User: The target is YvyE, an IMPACT family member from Bacillus subtilis: MLHSYFTVKEAGEHEIVIEKSRFICHLSRVSTEQEAQEFIQKIKKQHWNATHNCSAYVIGENDHIQKANDDGEPSGTAGVPMLEVLKKRRLKDTCAVVTRYFGGIKLGAGGLIRAYGKSVSEGLNHIGVVERKLMRIMHTSADYTWLGKIENELRESQFLLKEIHYSENVEFETYVEEKETNAFSEWMTELTNGKSDIKEGELTYLEKAVNHIKETE

The starting design is a 64-residue minibinder: MTPYEKQRRVKRHLAALVALGGSDDPDNQAEIEEALRLYFKALEELKEAQGGDNPNEDYERPEQ

Structure prediction before any mutation:
Amino acid sequence: MLHSYFTVKEAGEHEIVIEKSRFICHLSRVSTEQEAQEFIQKIKKQHWNATHNCSAYVIGENDHIQKANDDGEPSGTAGVPMLEVLKKRRLKDTCAVVTRYFGGIKLGAGGLIRAYGKSVSEGLNHIGVVERKLMRIMHTSADYTWLGKIENELRESQFLLKEIHYSENVEFETYVEEKETNAFSEWMTELTNGKSDIKEGELTYLEKAVNHIKETE
Amino acid sequence: MTPYEKQRRVKRHLAALVALGGSDDPDNQAEIEEALRLYFKALEELKEAQGGDNPNEDYERPEQ
């Protein structure tokens, strides 16, 4: 499992107009090539009368599945520009489909390259991107005399308090990055003078909205 | 040239095309035409390295 990666926030679409042509960018998360193809076919069915439904996707922890399709545009003018935007944003498990309704004005090869790239880029800006971080749910159990101190220190820390369970002891569930679990355990032990029982729970991804995405060269 | 290096050339020439702007700038027309030539040449070389006749990039390349 990846420690951290970027993907599209949610499925959605966004339209731009360039030289009277409408370019509609559709974005979705996909975890398999089958899911990507199903998404592409869904859009093609919805926009059966469009001039083109070009697509690109990148899938897998190592980006090992990468595809681009020009769907009747001149070779290399649509799919590759779209794919390069996904890669430049460092996205994983993302499919883009750009539907074009021709507006009567030819764009030329350079114009098409720029239009398809811009459509995906503006689609991503509109819909958003998230960072998915792999978190360990840490369980801290202690006597109720520690409740106030632990809660206060957690809420002032860099760690995210998930939930507090009240039984014979108090139990805190805290999201902790896998690389920080040892430091968290040491901190909690010191905080409670060794009077806490700390256990690792399950792994989960937490998503965080990304305000800016560093582009690769 | 490795597949990674071929992909980087495609990316570089694509970026140059985007930076040069649209075809309606006559001062850049020759540069745009050259950048297009280089882009399509690099793309064709990448497709040949992938055993390909498909404009889609295939299972090949995580870029790092």

How does it sit on the target?

Advisor: On the binder's first helix, Leu14 rests against target Pro81 and Glu84. On its second, Leu36, Tyr39 and Phe40 cover a patch formed by target Gly76, Thr77, Val80, Ala109 and Ile113. Tyr39 hydrogen-bonds to the backbone of target Gly76, and Lys47 to target Ser75. On the binder's strand, Asp58 forms a salt bridge with target Lys67.

All structures and binding effects here come from computed models, with nothing measured. Each mutant is compared with the parent sequence, the best design so far.

User: What does Leu14Phe+Asp58Val do?

Advisor: It is predicted to stabilize the complex slightly and becomes the parent sequence. Phe14 keeps leucine's partners and also reaches target Val85 and Ile113. Val58 trades the salt bridge for contact with target Val80. Added nonpolar packing plausibly helps, though either edit could be responsible.

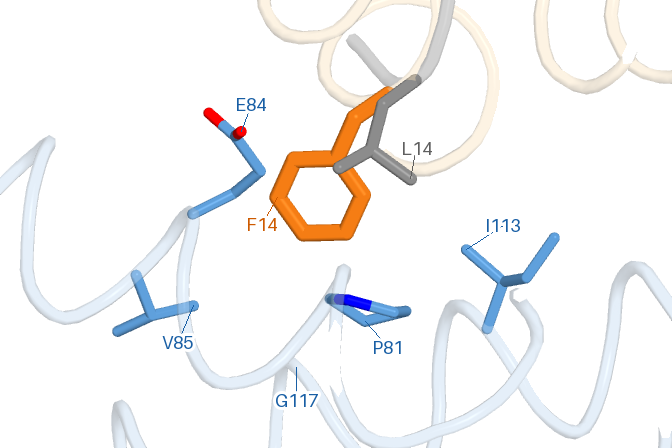
Leu14Phe is shown with the old side chain gray, the new one orange, and target Pro81, Glu84, Val85 and Ile113 blue. Throughout, dashed lines are the polar contacts of just the one model drawn; a bond that most other predictions lack is treated as absent in the text.

User: And Tyr39Ile?

Advisor: This is predicted to destabilize the complex greatly and is dropped. Tyrosine bonds to the backbone of target Gly76 while leaning on Val80 and Ile113. Isoleucine has neither the hydroxyl nor the reach, which may be why the binder cannot be placed reliably.

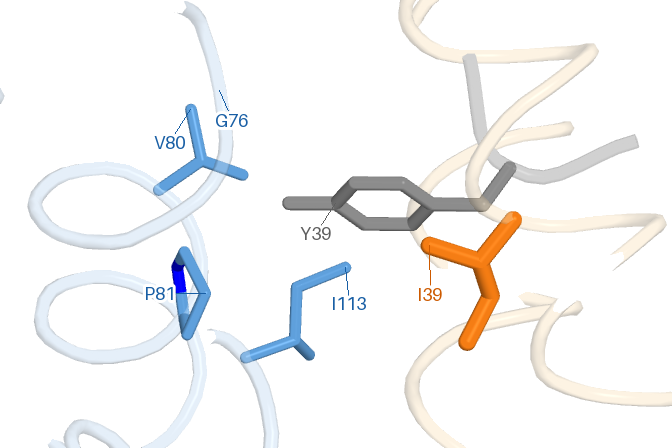
Tyr39Ile appears with target Gly76, Val80, Pro81 and Ile113.

User: What about Tyr4Asn, in the first helix?

Advisor: Predicted stability is about the same, so the parent sequence stays. Tyr4 only grazes target Glu217, and asparagine finds no lasting partner, suggesting that this position contributes little.

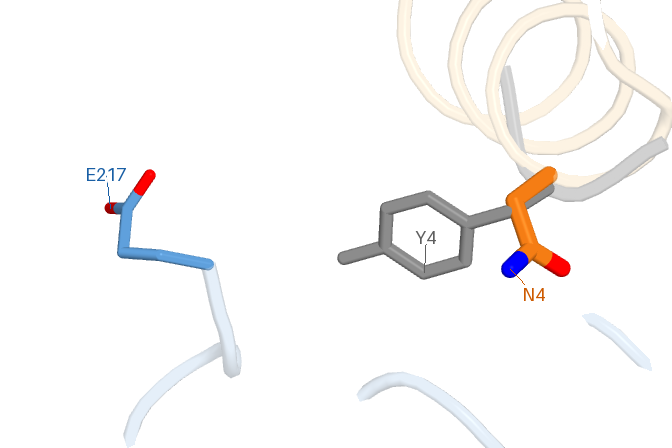
Tyr4Asn is shown beside target Glu217.

User: How does Asp53Glu+Glu63Asp fare?

Advisor: It is predicted to leave stability essentially unchanged and is not kept. Both loop residues retain their negative charge, and neither engages the target steadily before or after.

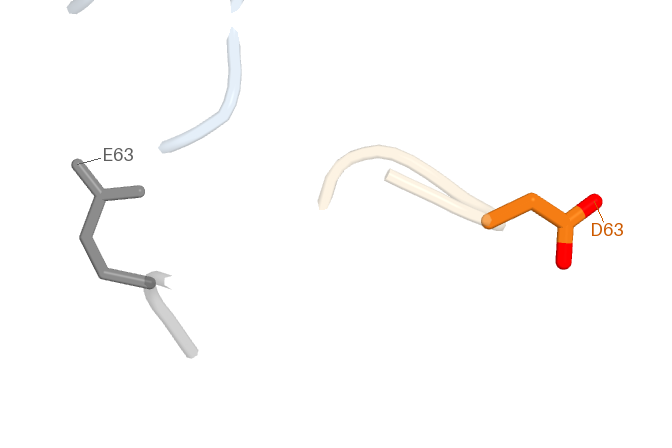
Glu63Asp is shown with the old binder overlaid on the new pose and no target residue close enough to draw.

User: And Leu43Ser+Val58Trp?

Advisor: The pair is predicted to destabilize the complex severely and is set aside. Leu43, on the second helix, and Val58 both touch target Val80 in the parent sequence, whereas the mutant has no dependable placement. Serine may remove useful nonpolar surface, or tryptophan may be too bulky.

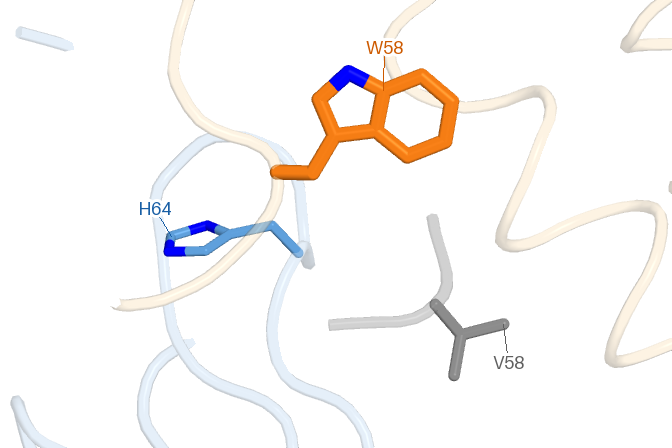
Val58Trp appears near target His64, with the old binder overlaid on the new pose.

User: What happens with Gly21Leu+Phe40Ala?

Advisor: A large destabilization is predicted, so the parent sequence stands. On the first helix, Gly21 only brushes target Arg114, while Leu21 lies against Gly110, Ile113 and Arg114. Ala40 gives up the ring's contacts with target Gly76, Thr77, Ala109 and Ile113, and the binder shifts. This mutant alone cannot separate the two effects.

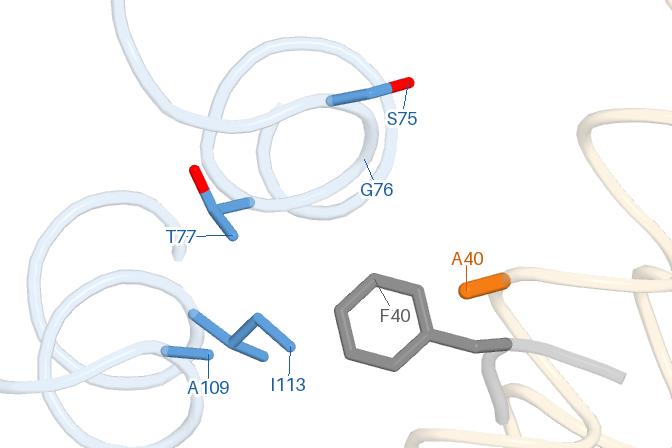
Phe40Ala is shown with target Ser75, Gly76, Thr77, Ala109 and Ile113.

User: And Phe40Gly+Asn56Asp?

Advisor: This mutant is also predicted to destabilize the complex greatly and is discarded. Glycine removes the ring, and aspartate adds negative charge where the binder's loop skims target Ala68, Asn69 and Asp70. Repulsion from Asp70 is conceivable, but there is no trustworthy arrangement to check it against.

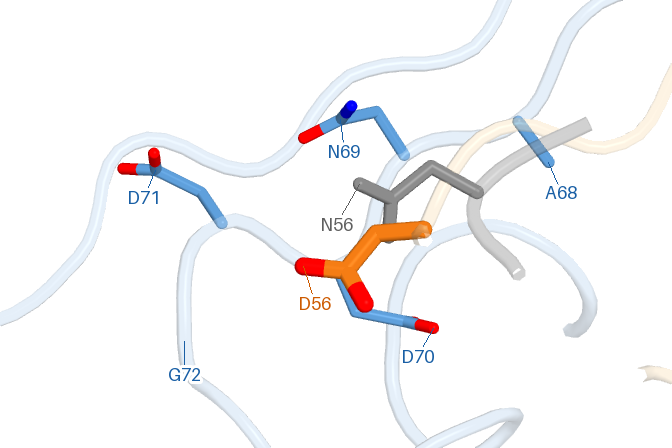
Asn56Asp is shown along target Ala68 through Gly72.

User: What does Phe40Leu+Glu57Tyr do?

Advisor: It is predicted to destabilize the complex and is not kept. On the strand, Glu57 touches target Lys67, while Tyr57 spreads over Gln66, Lys67, Ala68, Val80 and Leu83, its backbone bonding to Gln66 and Lys87. However, the binder shifts, and Leu40 only skims target Ser75 and Gly76. A well-connected new residue need not improve the whole interface.

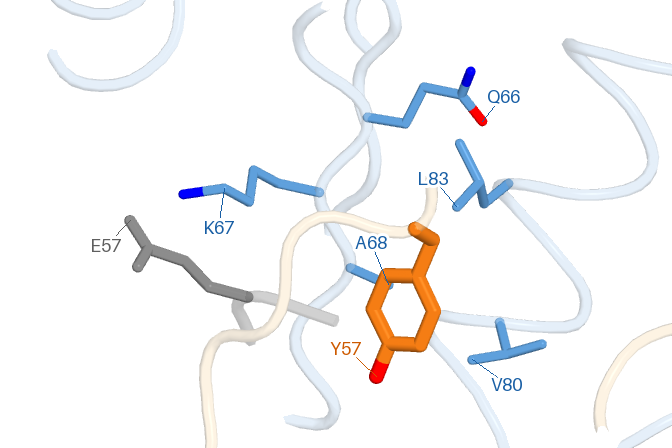
Glu57Tyr appears with target Gln66, Lys67, Ala68, Val80 and Leu83, with the old binder overlaid on the new pose.

User: What about Gly21Leu alone?

Advisor: This edit is predicted to stabilize the complex and joins the parent sequence. Leucine reaches target Gly110, Ile113 and Arg114, probably filling space that glycine leaves empty beside that helix. This also implicates Phe40Ala in the earlier pair's setback.

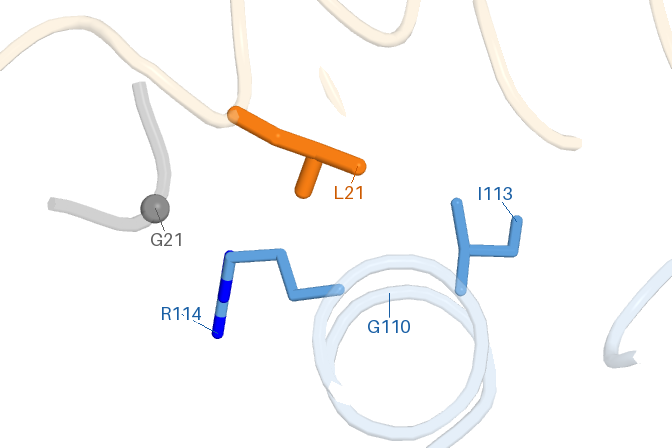
Gly21Leu is shown with target Gly110, Ile113 and Arg114.

User: How does Glu60His+Pro62Ser fare?

Advisor: The prediction is a less stable complex, so neither edit stays. On the strand, His60 keeps glutamate's backbone bond to target Gln66 and its packing against Gln66 and Leu83, but loses the salt bridge to Lys87. In the following loop, Pro62 rests on target Asp63 and His64, whereas Ser62 only grazes Asn62 and His64. Losing these contacts without replacement may explain the decline.

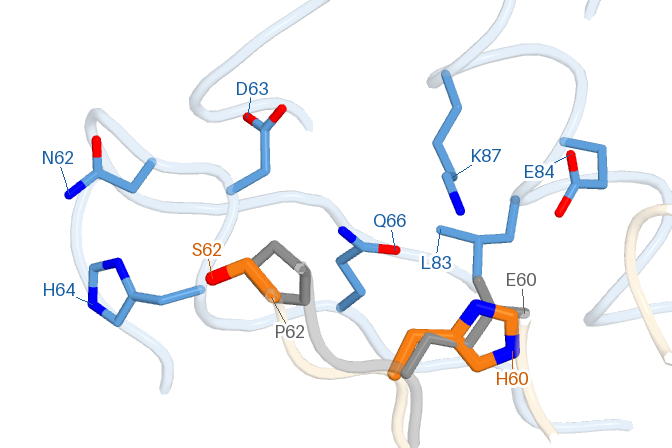
Glu60His+Pro62Ser is shown with target Asp63, His64, Gln66, Leu83 and Lys87.

User: And Phe40Gly+Tyr59Arg?

Advisor: Predicted stability hardly moves, and the parent sequence stays. Gly40 loses hold of the target. On the strand, Arg59 lies against target Lys67 as tyrosine does, gaining a salt bridge to Glu33 but sitting near the lysine's positive charge. These effects may cancel, or the Phe40 ring may be dispensable here.

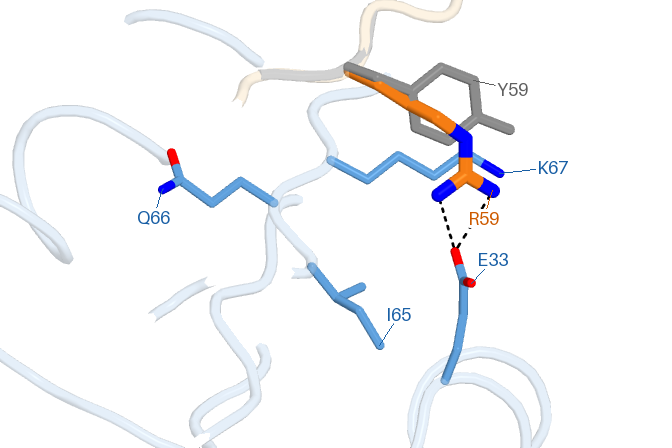
Tyr59Arg appears with target Glu33, Ile65, Gln66 and Lys67.

User: What about Glu60Gln+Pro62Tyr?

Advisor: Together they are predicted to destabilize the complex and are dropped. Gln60 only brushes target Gln66, losing the backbone bond and the contacts with Leu83 and Lys87. Tyr62 gains a backbone bond to target His64 but leaves Asp63. The strand seems to sit less favorably, though either edit could cause that.

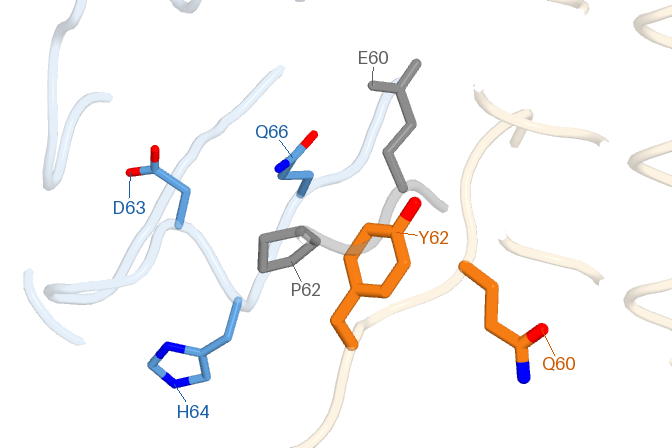
Glu60Gln+Pro62Tyr appears with target Asp63, His64 and Gln66, with the old binder overlaid on the new pose.

User: And Leu21Val+Val58Asp?

Advisor: This pair is predicted to destabilize the complex sharply and is discarded. In the parent sequence, Leu21 meets the target helix around Ile113, and Val58 pairs with the backbone of target Ala68. The mutant has no reliable placement. Valine is shorter and less suited to helices than leucine, and aspartate is a poor strand former, so both may contribute.

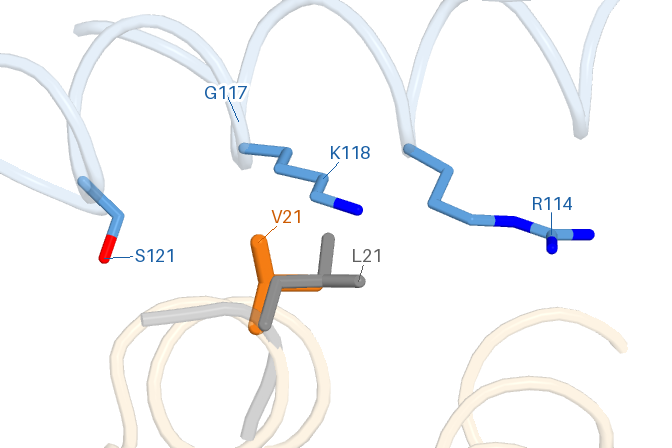
Leu21Val appears with target Arg114, Gly117, Lys118 and Ser121, with the old binder overlaid on the new pose.

User: What does Phe14Leu do?

Advisor: According to the prediction, it probably destabilizes the complex, so Phe14 stays. Leucine retains target Val80 and Glu84 but misses Pro81 and Ile113. The larger ring appears better at spanning the two target helices.

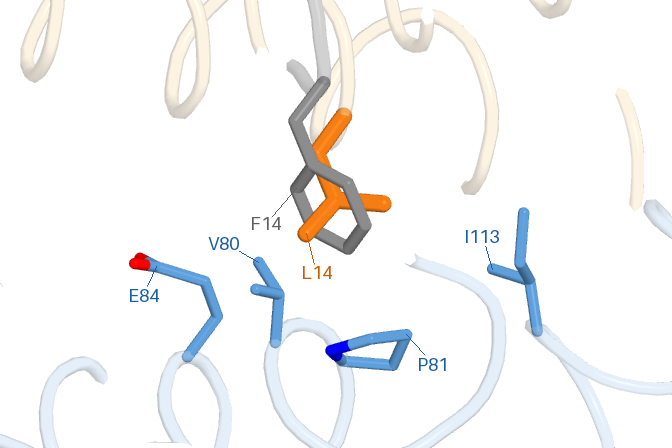
Phe14Leu is shown with target Val80, Pro81, Glu84 and Ile113.

User: How does Glu60Phe+Glu63Asp fare?

Advisor: It is predicted to stabilize the complex and becomes the parent sequence. Phe60 keeps the backbone bond to target Gln66 and the packing against Gln66 and Leu83, and adds Val80. It gives up the salt bridge to target Lys87 but also removes a negative charge near Glu84. Better nonpolar packing and less repulsion plausibly outweigh the loss. Asp63 has no steady partner, making Phe60 the likelier cause, although no mutant isolates it.

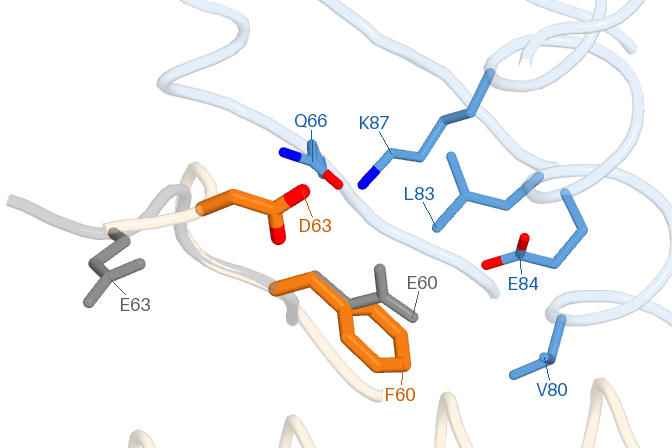
Glu60Phe+Glu63Asp is shown with target Gln66, Val80, Leu83, Glu84 and Lys87.

User: What about Phe40Gly alone?

Advisor: It is predicted to leave stability about the same and is not adopted. The contacts with target Gly76, Thr77 and Ala109 vanish, while binder Glu57 and Tyr59 gain hydrogen bonds to target Asn69 and Lys67, respectively. The ring seems unnecessary in this parent sequence. The contacts do not explain why alanine fares so much worse in the earlier mutant.

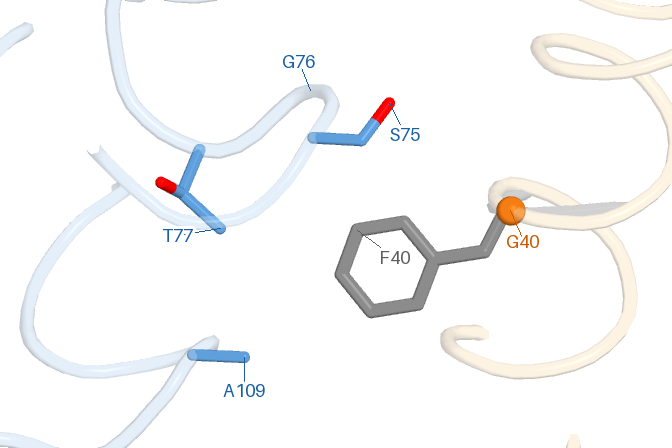
Phe40Gly appears with target Ser75, Gly76, Thr77 and Ala109.

User: And Pro26Glu+Gln29Glu?

Advisor: No appreciable change in stability is predicted, so neither edit is kept. Position 26, in a loop, and position 29, on the second helix, make no lasting target contact before or after.

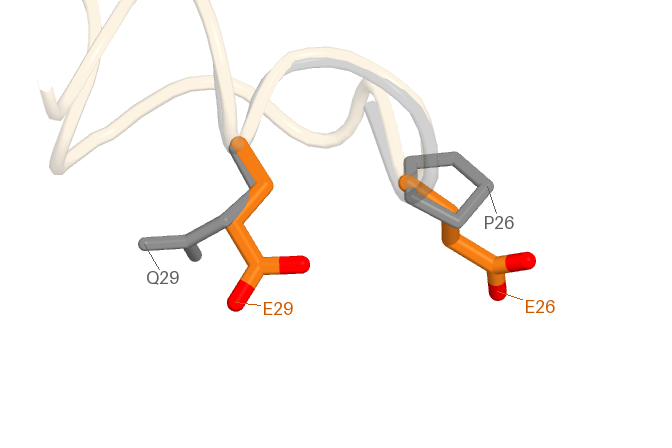
Pro26Glu+Gln29Glu is shown with no target residue close enough to draw.

User: What does Leu21Phe do?

Advisor: The complex is predicted to be about as stable as before, and Leu21 stays. Phenylalanine meets the same target residues, Gly110, Ile113 and Arg114, suggesting that leucine already covers the useful surface.

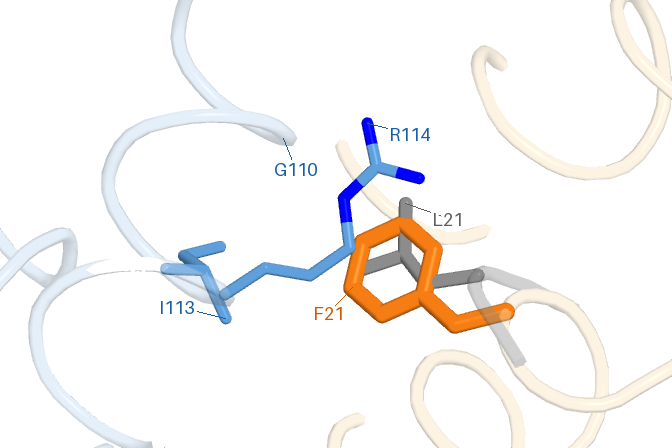
Leu21Phe is shown with target Gly110, Ile113 and Arg114.

User: Which design ranks highest overall?

Advisor: The one carrying Leu14Phe+Gly21Leu+Asp58Val+Glu60Phe+Glu63Asp. It is predicted to form a far more stable complex than the starting design, with a confidently modelled interface. Its sequence is: MTPYEKQRRVKRHFAALVALLGSDDPDNQAEIEEALRLYFKALEELKEAQGGDNPNEVYFRPDQ

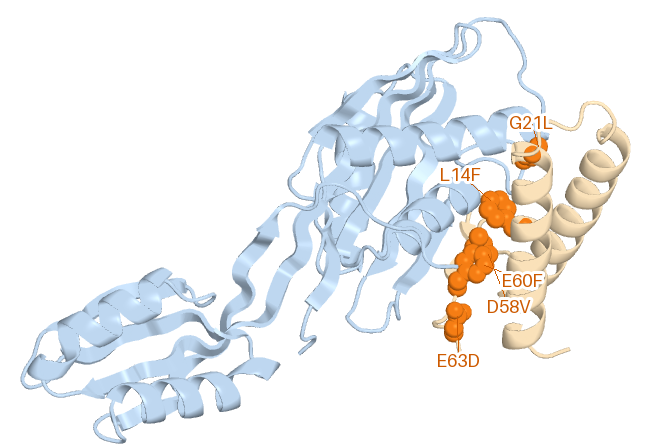
The whole final complex is shown with the target pale blue, the binder pale orange, and side chains that differ from the start as orange spheres.

User: What does this target want from a binder?

Advisor: The predictions favor large nonpolar side chains on the binder's first helix: probably phenylalanine at 14, spanning target Val80, Pro81 and Ile113, and leucine or phenylalanine at 21, against target Gly110, Ile113 and Arg114. On the second helix they favor Tyr39, which combines packing with a hydrogen bond to target Gly76.

They also favor a binder strand paired with the backbone of target Gln66 and Ala68, carrying valine at 58 and phenylalanine at 60, whose ring covers target Val80 and Leu83. Keeping binder Leu43, Asn56 and Pro62 looks prudent, though all of that evidence comes from paired edits.

The predictions argue against isoleucine at 39 and alanine at 40, even though glycine at 40 is tolerated in later parent sequences. Less certainly, they disfavor valine at 21, tryptophan or aspartate at 58, and histidine or glutamine at 60. The edits tried at binder positions 4, 26, 29, 53 and 63, which have little or no target contact, show no clear predicted benefit of their own.